Exploring an antibody interface with an actinomycete protein

The target is an actinomycete protein annotated as containing a mycothiol-dependent maleylpyruvate isomerase metal-binding domain; the sequence used may be just one domain of it.

Target sequence: MSTVMELACAERADLAELLATLSPQQWASPSLCTGWTVKDVVAHVISYEELGVGGLLGRFAKGRVVNANQVGVEEYSSLTTQQLVDVLRAHLRPRGLTAAFGGMIGLVDTTIHHQDIRRALSLPRAVPAERLLRVLSLVQRNPRLGTPRRIRGLRLQANDIDWQCGHGLEVLGPGEALLMAITGRGDALGDLSGPGQPVLAARVGP

The binder is an antibody Fv, made of heavy and light variable domains.

Starting design: VH: EVQLVQSGAEVKKPGESLRISCKGSGYTFTKSPISWVRQMPGKGLEWMGRINPRRDEINYSPSFQGHVTLSADKSISTAYLQWSSLKASDTAIYYCARPPEGLLTVLDSWGQGTLVTVSS VL: DIQMTQSPSSLSASVGDRVTITCRASQSRNYYFNWYQQKPGKAPKLLIYAVSNLESGVPSRFSGRLSGTDFTLTISSLQPEDFATYYCQQIYGNTLTFGQGTKVEIK

Structure prediction before any mutation:
Amino acid sequence: MSTVMELACAERADLAELLATLSPQQWASPSLCTGWTVKDVVAHVISYEELGVGGLLGRFAKGRVVNANQVGVEEYSSLTTQQLVDVLRAHLRPRGLTAAFGGMIGLVDTTIHHQDIRRALSLPRAVPAERLLRVLSLVQRNPRLGTPRRIRGLRLQANDIDWQCGHGLEVLGPGEALLMAITGRGDALGDLSGPGQPVLAARVGP
Amino acid sequence: EVQLVQSGAEVKKPGESLRISCKGSGYTFTKSPISWVRQMPGKGLEWMGRINPRRDEINYSPSFQGHVTLSADKSISTAYLQWSSLKASDTAIYYCARPPEGLLTVLDSWGQGTLVTVSS
Amino acid sequence: DIQMTQSPSSLSASVGDRVTITCRASQSRNYYFNWYQQKPGKAPKLLIYAVSNLESGVPSRFSGRLSGTDFTLTISSLQPEDFATYYCQQIYGNTLTFGQGTKVEIK
């Protein structure tokens, strides 16, 4: 049984492996995150890793004017794609904010954003089952991700891993598609079926 | 060591009922579903369905829905495959199999098979 | 009901030969493609899971690859113990589906 921190390290290693293979065109491509390229998503993933307490306070002060996540993306916007990969490889173990709760934030954030990239580029992977099960359990009741509102009255059933959540109209599909849909990614709705799928689709939107 | 031990070979006539068993050991029975797979003489593998004993949840292959019944007894770590009325076309080897904990997509442990022969 | 088209249905080969078996799948996003080996009178044995991952104890001469909808098993140098029937398998909805099988025989 792997710890959350070990799973976060493994997920970051897998992301670094993908990123090392991407062309300049792929780095510049839109991601599933509206308004962010693949490069911007990577900048987001690493943006809190190199800050100390003082740096975190400075970023939050700037965030009063601009969203804190966007502040982080902009601060890293001058790095080359190779520099971003190097930073990620130097920090496979989450630090700072992303290390909170034994690495939970790092695991969840990296897993979802890794899939934001892979779906946008049509480069699918099999997310390791232990990691996917853990991320799903971590997000299913997380109001900051909007998940409880999206899944209310639905019975979510994964068909590839032994995971289900909730009661009501069934939504069936791969665990990764359930993860991405319940965290707000409309792209994943096409991989889901069942009488609950239209209800989830209305809540998630395009 | 995960083991799935199946009940012995059966010789039956058309119209008779039959229940065969699969006893799991070396793992927590409720942590993995049990699938049943048919192999007719000289033919390939056909997934019949699975039962998840943790939630009493059964999924049948469309080809087998209504033709067989899956059940389990958690107290003795045993899954069952049952026919209410056998046909000659049910002559086959029947395997039980399970996935690794947490997965549904793959069958990493298999029973030895139960030969069921249905003939006049 | 999803059919996997497995080819060839049989082949003859010599020890040391490179052998390739192909399954065609219905969708490229289904990454849970597995291979099983079955010897006469024995239960199937898992060889490869999730396209390319070798099950514990499986020799490195076995490999798997997916390109588009073509899922391929390769044995780089066939050994006497490799003469068997091979099945591919995927999931669709709540259903597991096997290919028709490929019998690998001694030439």

The site includes two target loops, Pro124 to Pro128 and Asn159 to Asp162, bordered by helical residues such as Ala129 and Asp191 and strand residues such as Arg155 and Leu172. Numbering runs sequentially along each chain, without an antibody numbering scheme. Binder residues are labelled heavy or light, and their contact partners all belong to the target.

Every structure here, and every rise or fall in binding, is computed rather than measured. Each candidate is built from and compared with the reference, the best design so far.

1. The predicted outcome of light Tyr32→Arg with light Ile91→Phe is a large loss of binding. In the reference, light Tyr32 rests against Ala126 and Asp160, while light Ile91 only grazes Asn159. The candidate has no reliably placed complex, so its contacts are unknown. Losing a flat ring or crowding the Asn159 loop could each be responsible.

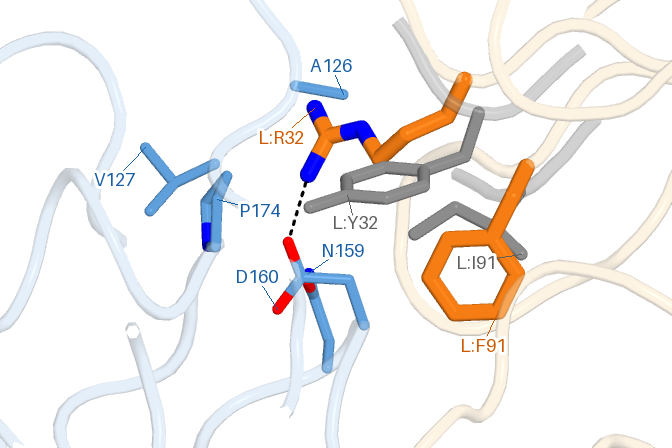
Light Tyr32→Arg and Ile91→Phe near target Ala126, Asn159 and Asp160, with old side chains gray, new ones orange and target residues blue. In every panel, a dashed line is a polar contact in that particular model; only those that persist from model to model count as bonds in the text.

2. Our model estimates that heavy Arg55→Lys with heavy Leu104→Ser sharply diminishes binding. Heavy Arg55 forms a salt bridge with Asp162 and touches Gln164. Heavy Leu104, in CDR-H3, lies along Asn159 through Asp162 and shares a backbone hydrogen bond with Asp160. No dependable pose emerges. Lysine keeps the charge whereas serine removes much of the packing surface, making serine the likelier culprit.

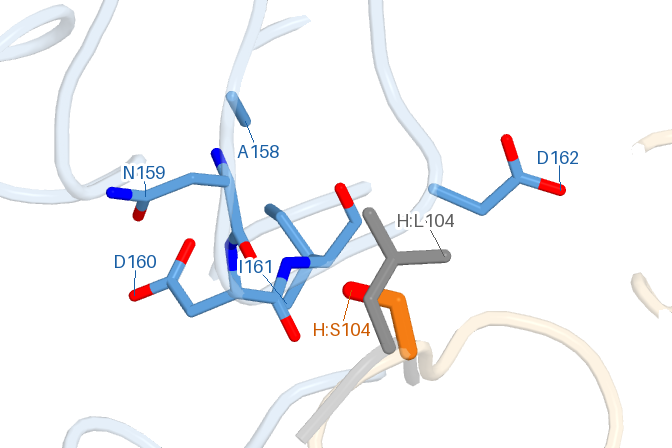
Heavy Leu104→Ser laid onto the reference pose, beside target Ala158 through Asp162.

3. Heavy Asn52→Val, heavy Leu104→Glu and light Ser28→Asp together appear highly detrimental to predicted binding. Valine cannot reproduce heavy Asn52's side-chain hydrogen bond to Asp162, and glutamate would bring negative charge near Asp160 and Asp162. Light Ser28 has no lasting contact to lose. With the complex unresolved, these explanations remain inferences.

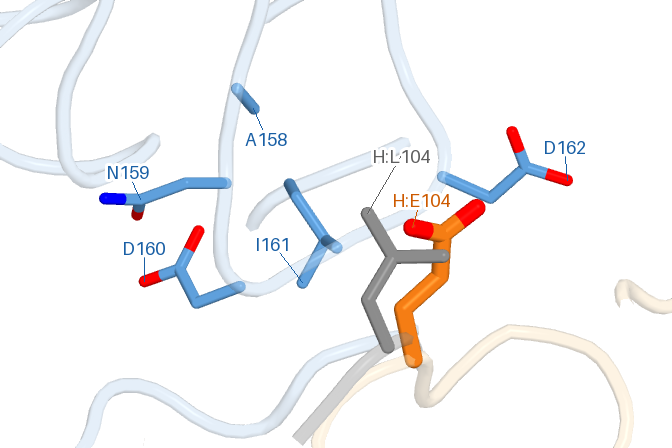
Heavy Leu104→Glu laid onto the reference pose, near target Asp160 and Asp162.

4. Here is the computed call for heavy Arg54→Gln with light Gly93→Asn: binding is far down. Glutamine lacks the charge behind heavy Arg54's salt bridge to Asp162. Light Gly93 hydrogen-bonds to Asn159 through its backbone, an approach that an added side chain might disturb. The model finds no trustworthy arrangement to distinguish these effects.

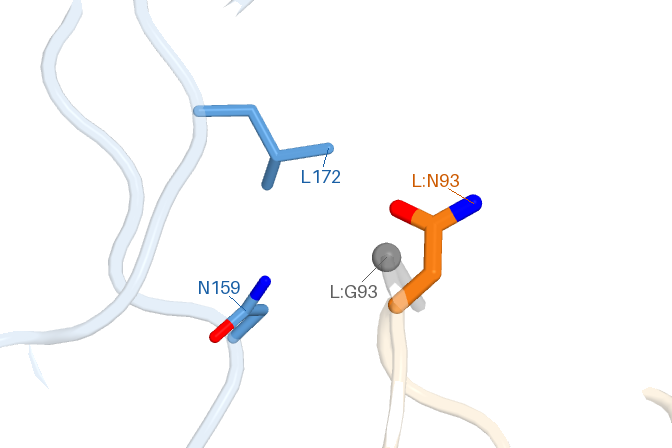
Light Gly93→Asn near target Asn159 and Leu172.

5. As for heavy Arg55→Glu, heavy Glu57→Asp and light Arg29→Trp, the binder ends up binding much worse in the model. All three original residues form salt bridges, with Asp162, Arg155 and Asp191 respectively, though light Arg29 also sits near the like-charged Arg119. The mutations reverse one charge, shorten the reach of another and remove the third. Poorer charge matching is plausible, but the candidate's placement is uncertain.

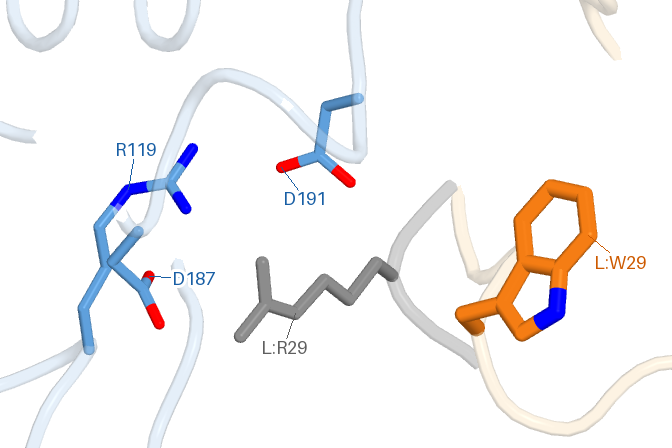
Light Arg29→Trp laid onto the reference pose, near target Arg119, Asp187 and Asp191.

6. The variant with light Ser52→Tyr, Asn53→Thr and Ile91→Val far outperforms the reference in predicted binding. Light Val91 settles against Asn159, which isoleucine scarcely reached, and light Tyr32 gains a hydrogen bond to the Val127 backbone. Light positions 52 and 53 make no persistent contact before or after. The smaller valine may let the loops seat better, although its contribution is not isolated. All three mutations carry forward.

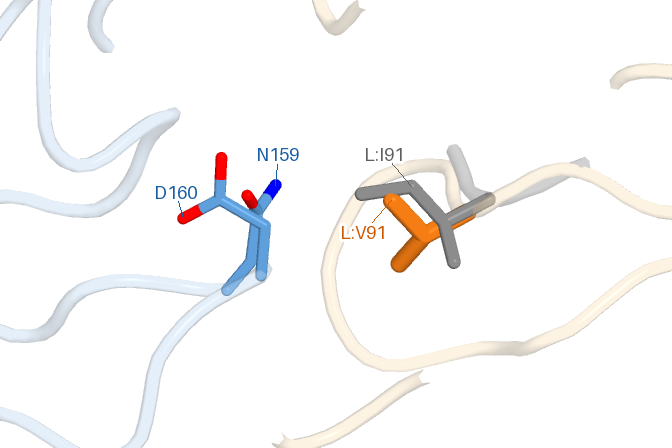
Light Ile91→Val beside target Asn159 and Asp160.

7. The predicted outcome of heavy Pro33→Phe, Arg55→Ser and Gly102→Leu is a steep loss of binding. Heavy Leu102 keeps the backbone hydrogen bond with Asp162 and adds packing against Ala129 and Glu130, while heavy Phe33, like proline, only brushes Asp162. Heavy Ser55 loses arginine's contacts with Asp162 and Gln164. The hydrogen bonds from heavy Asn52 to Asp162 and light Tyr32 to Val127 also disappear. The added packing apparently cannot offset these polar losses.

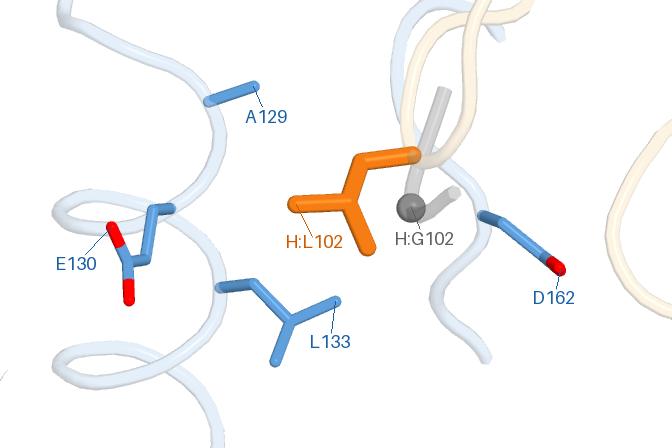
Heavy Gly102→Leu among target Ala129, Glu130, Leu133 and Asp162.

8. Our model estimates that heavy Glu57→Asp, heavy Leu104→Ile and light Gly93→Thr greatly diminish binding, leaving no credible pose. Heavy Glu57 now only skims Arg155, Gln157 and Gln164, so attention falls on the other two positions, both bonded to the Asn159–Asp162 loop through their backbones. Isoleucine and threonine branch right beside the backbone and may obstruct that close fit.

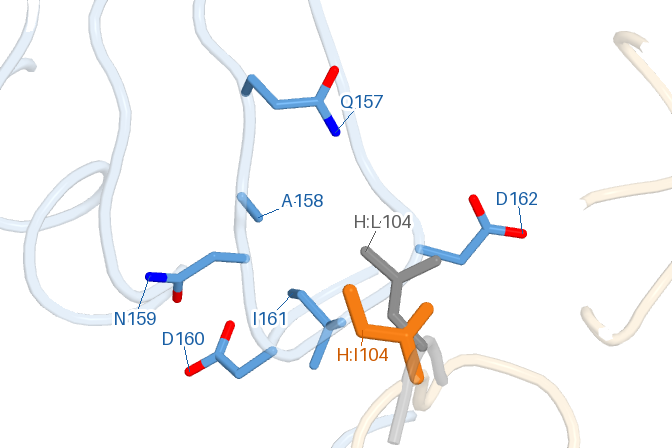
Heavy Leu104→Ile beside target Gln157 through Asp162.

9. Heavy Leu103→Ser, heavy Leu104→Thr and light Asn30→Asp appear strongly detrimental to modelled binding. The leucines cover Ala129 and the Asn159–Asp162 loop, and small polar replacements offer less nonpolar surface. Light Asn30 hydrogen-bonds to Asn159 and touches Asp160, which could repel an aspartate. No reliable structure is available to test either idea.

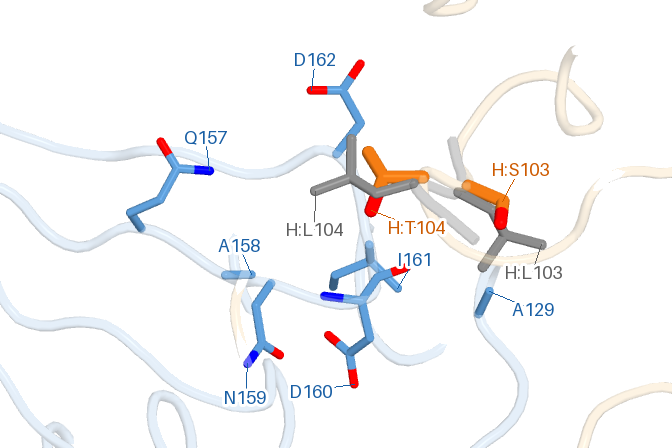
Heavy Leu104→Thr and Leu103→Ser laid onto the reference pose, near target Ala129 and Gln157 through Asp162.

10. Here is the prediction for heavy Leu104→Ile, heavy Thr105→Met and light Tyr32→Ser: binding is sharply down. Heavy Thr105 has only marginal contact with Asn159 and Asp160. Serine is probably too short to replace light Tyr32's packing against Asp160 and its bond to Val127, and isoleucine again reshapes the central heavy position 104. The complex cannot be placed with confidence, so blame stays shared.

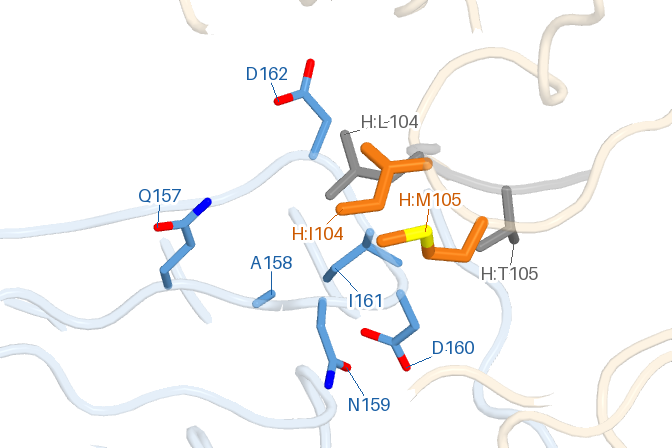
Heavy Leu104→Ile and Thr105→Met beside target Gln157 through Asp162.

11. As for heavy Thr105→Val, heavy Val106→Ala and light Val51→Ala, the binder is predicted to end up binding better. Valine has threonine's shape with a methyl replacing the hydroxyl, and it makes firmer contact with Asp160. Neither alanine position steadily touches the target, before or after. Elsewhere, heavy Leu103 reaches Ile161, light Tyr32 reaches Ala129, and light Tyr52 hydrogen-bonds to the Ala126 backbone, suggesting a subtle resettling of the loops. This candidate becomes the reference.

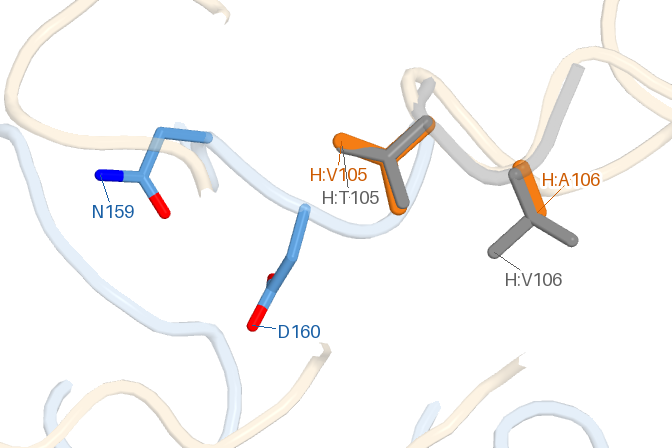
Heavy Thr105→Val and Val106→Ala, with target Asn159 and Asp160.

12. The variant with heavy Leu104→Asn and light Tyr32→Arg falls far below the reference in computed binding, with no convincing docked arrangement. Light Tyr32 by now touches Ala126, Ala129, Asp160 and Ile161 and hydrogen-bonds to the Val127 and Ala129 backbones. Flexible arginine probably cannot span both loops in the same way, while asparagine makes heavy Leu104's packing surface polar.

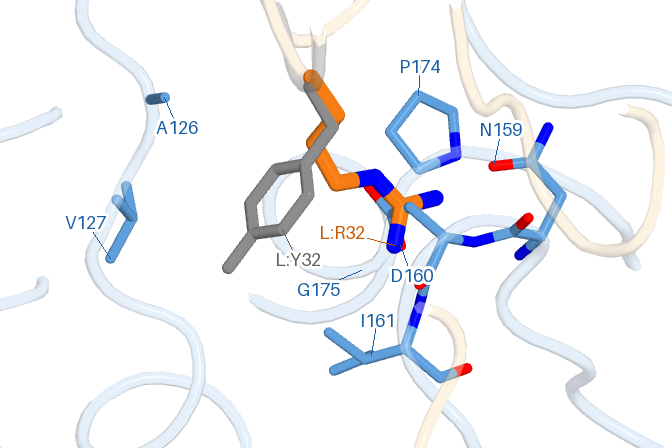
Light Tyr32→Arg laid onto the reference pose, near target Ala126, Val127, Asp160 and Ile161.

13. The predicted outcome of heavy Leu103→Tyr, light Asn30→Thr and light Gly93→Ile is a loss of binding. Heavy Tyr103 stays against Ala129 and bonds to its backbone but gives up Ile161, while light Tyr32 loses its hold on Ala129. Light Thr30 loses asparagine's contacts with Asn159 and Pro174. Heavy Arg55 swaps a hydrogen bond to Gln164 for one to the Asp162 backbone. Light Ile93 keeps the Asn159 bond and touches Leu172, so a side chain can fit there. The two tyrosines may be competing for Ala129.

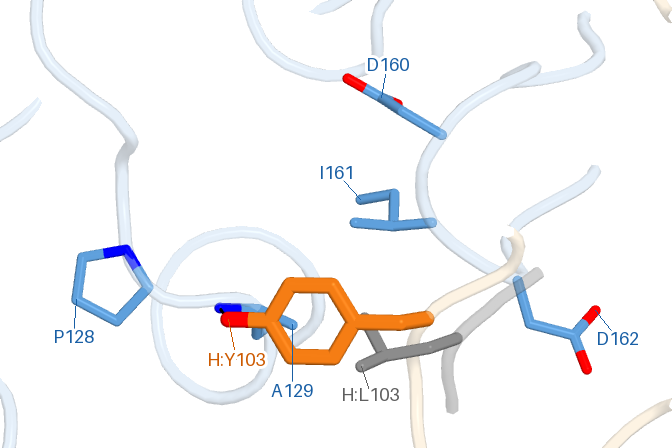
Heavy Leu103→Tyr near target Pro128, Ala129 and Ile161.

14. Our model estimates that heavy Gly102→Ile, light Tyr31→Ile and light Gly93→Ile severely diminish binding. Both former glycines keep their backbone bonds, and heavy Ile102 adds packing against Ala129, Leu133 and Ile161. Light Ile31 retains Pro124 and Ala126 and adds Arg125, while light Tyr32 gains a hydrogen bond to Asp160. However, heavy Leu103 leaves Ile161, light Arg29 stops packing against Asp191, and light Asn30 loses its Asn159 bond. Extra bulk may displace these neighbours, though the contacts do not fully explain so large a drop.

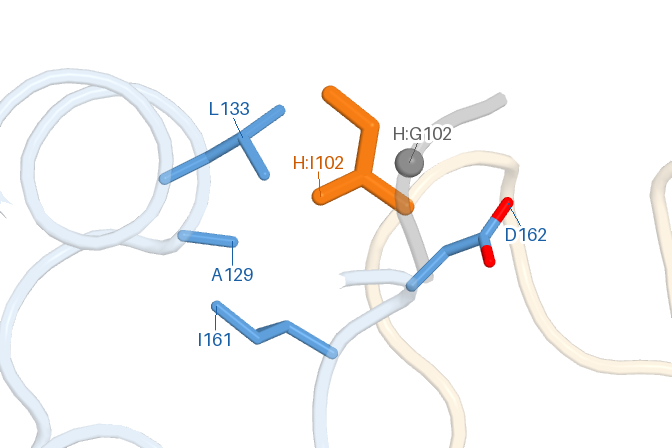
Heavy Gly102→Ile among target Ala129, Leu133, Ile161 and Asp162.

15. Heavy Asp108→Gly with light Phe33→Val appears beneficial to predicted binding, and both are kept. Neither position steadily contacts the target in either design. Heavy Arg55 loses its Asp162 salt bridge and approaches the like-charged Arg155, and heavy Leu103 withdraws from Ala129 and Ile161. These contacts do not explain the gain; altered loop support or removal of a negative charge might.

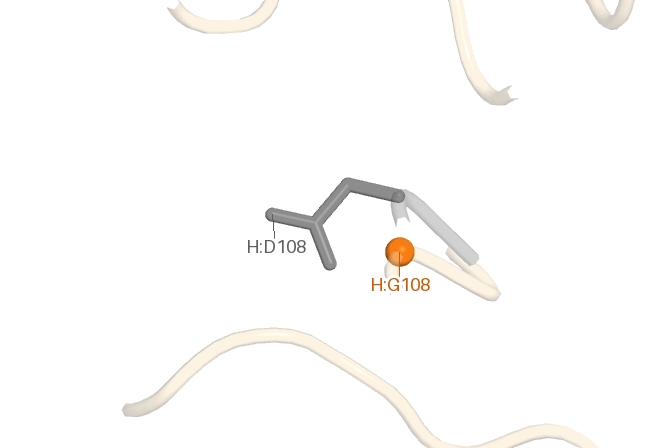
Heavy Asp108→Gly, with no target residue close enough to be drawn.

Candidate 15 is the best design overall, with a confidently modelled interface and much better predicted binding than the start. It carries heavy Thr105→Val, Val106→Ala and Asp108→Gly, and light Phe33→Val, Val51→Ala, Ser52→Tyr, Asn53→Thr and Ile91→Val.

Final design: VH: EVQLVQSGAEVKKPGESLRISCKGSGYTFTKSPISWVRQMPGKGLEWMGRINPRRDEINYSPSFQGHVTLSADKSISTAYLQWSSLKASDTAIYYCARPPEGLLVALGSWGQGTLVTVSS VL: DIQMTQSPSSLSASVGDRVTITCRASQSRNYYVNWYQQKPGKAPKLLIYAAYTLESGVPSRFSGRLSGTDFTLTISSLQPEDFATYYCQQVYGNTLTFGQGTKVEIK

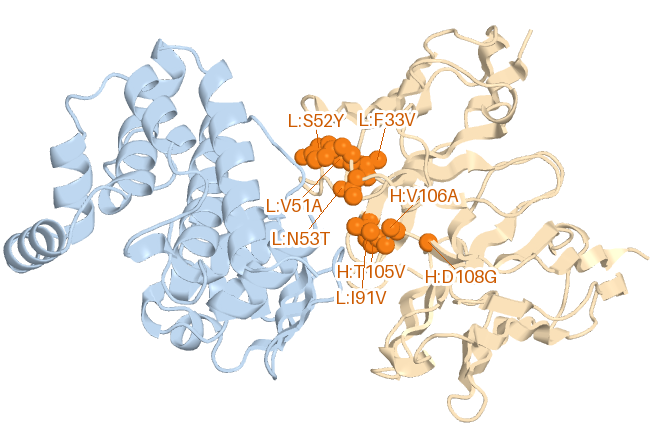
The final complex, with target pale blue, binder pale orange and side chains that differ from the start as orange spheres.

The predictions favor a binder that closely follows the target's Asn159–Asp162 loop. Heavy Leu104 supplies the central nonpolar surface and, with heavy Gly102, pairs backbone to backbone with the loop. Compact valines suit heavy 105 and light 91, while light Asn30 and Gly93 hydrogen-bond to Asn159. Tyrosines at light 31, 32 and 52 cover the stretch from Pro124 to Ala129, with light Tyr32 bridging both target loops. Around the rim, the favored design matches charges: heavy Arg54 with Asp162, heavy Glu57 with Arg155, and light Arg29 with Asp187 and Asp191.

The predictions discourage replacing heavy Leu104 or light Tyr32, enlarging heavy Gly102 or light Gly93, and placing acidic side chains near Asp160 or Asp162. Because every candidate combines mutations, these are patterns rather than isolated effects. Each predicted gain keeps the core residues and includes smaller side chains at their edges or away from direct contact.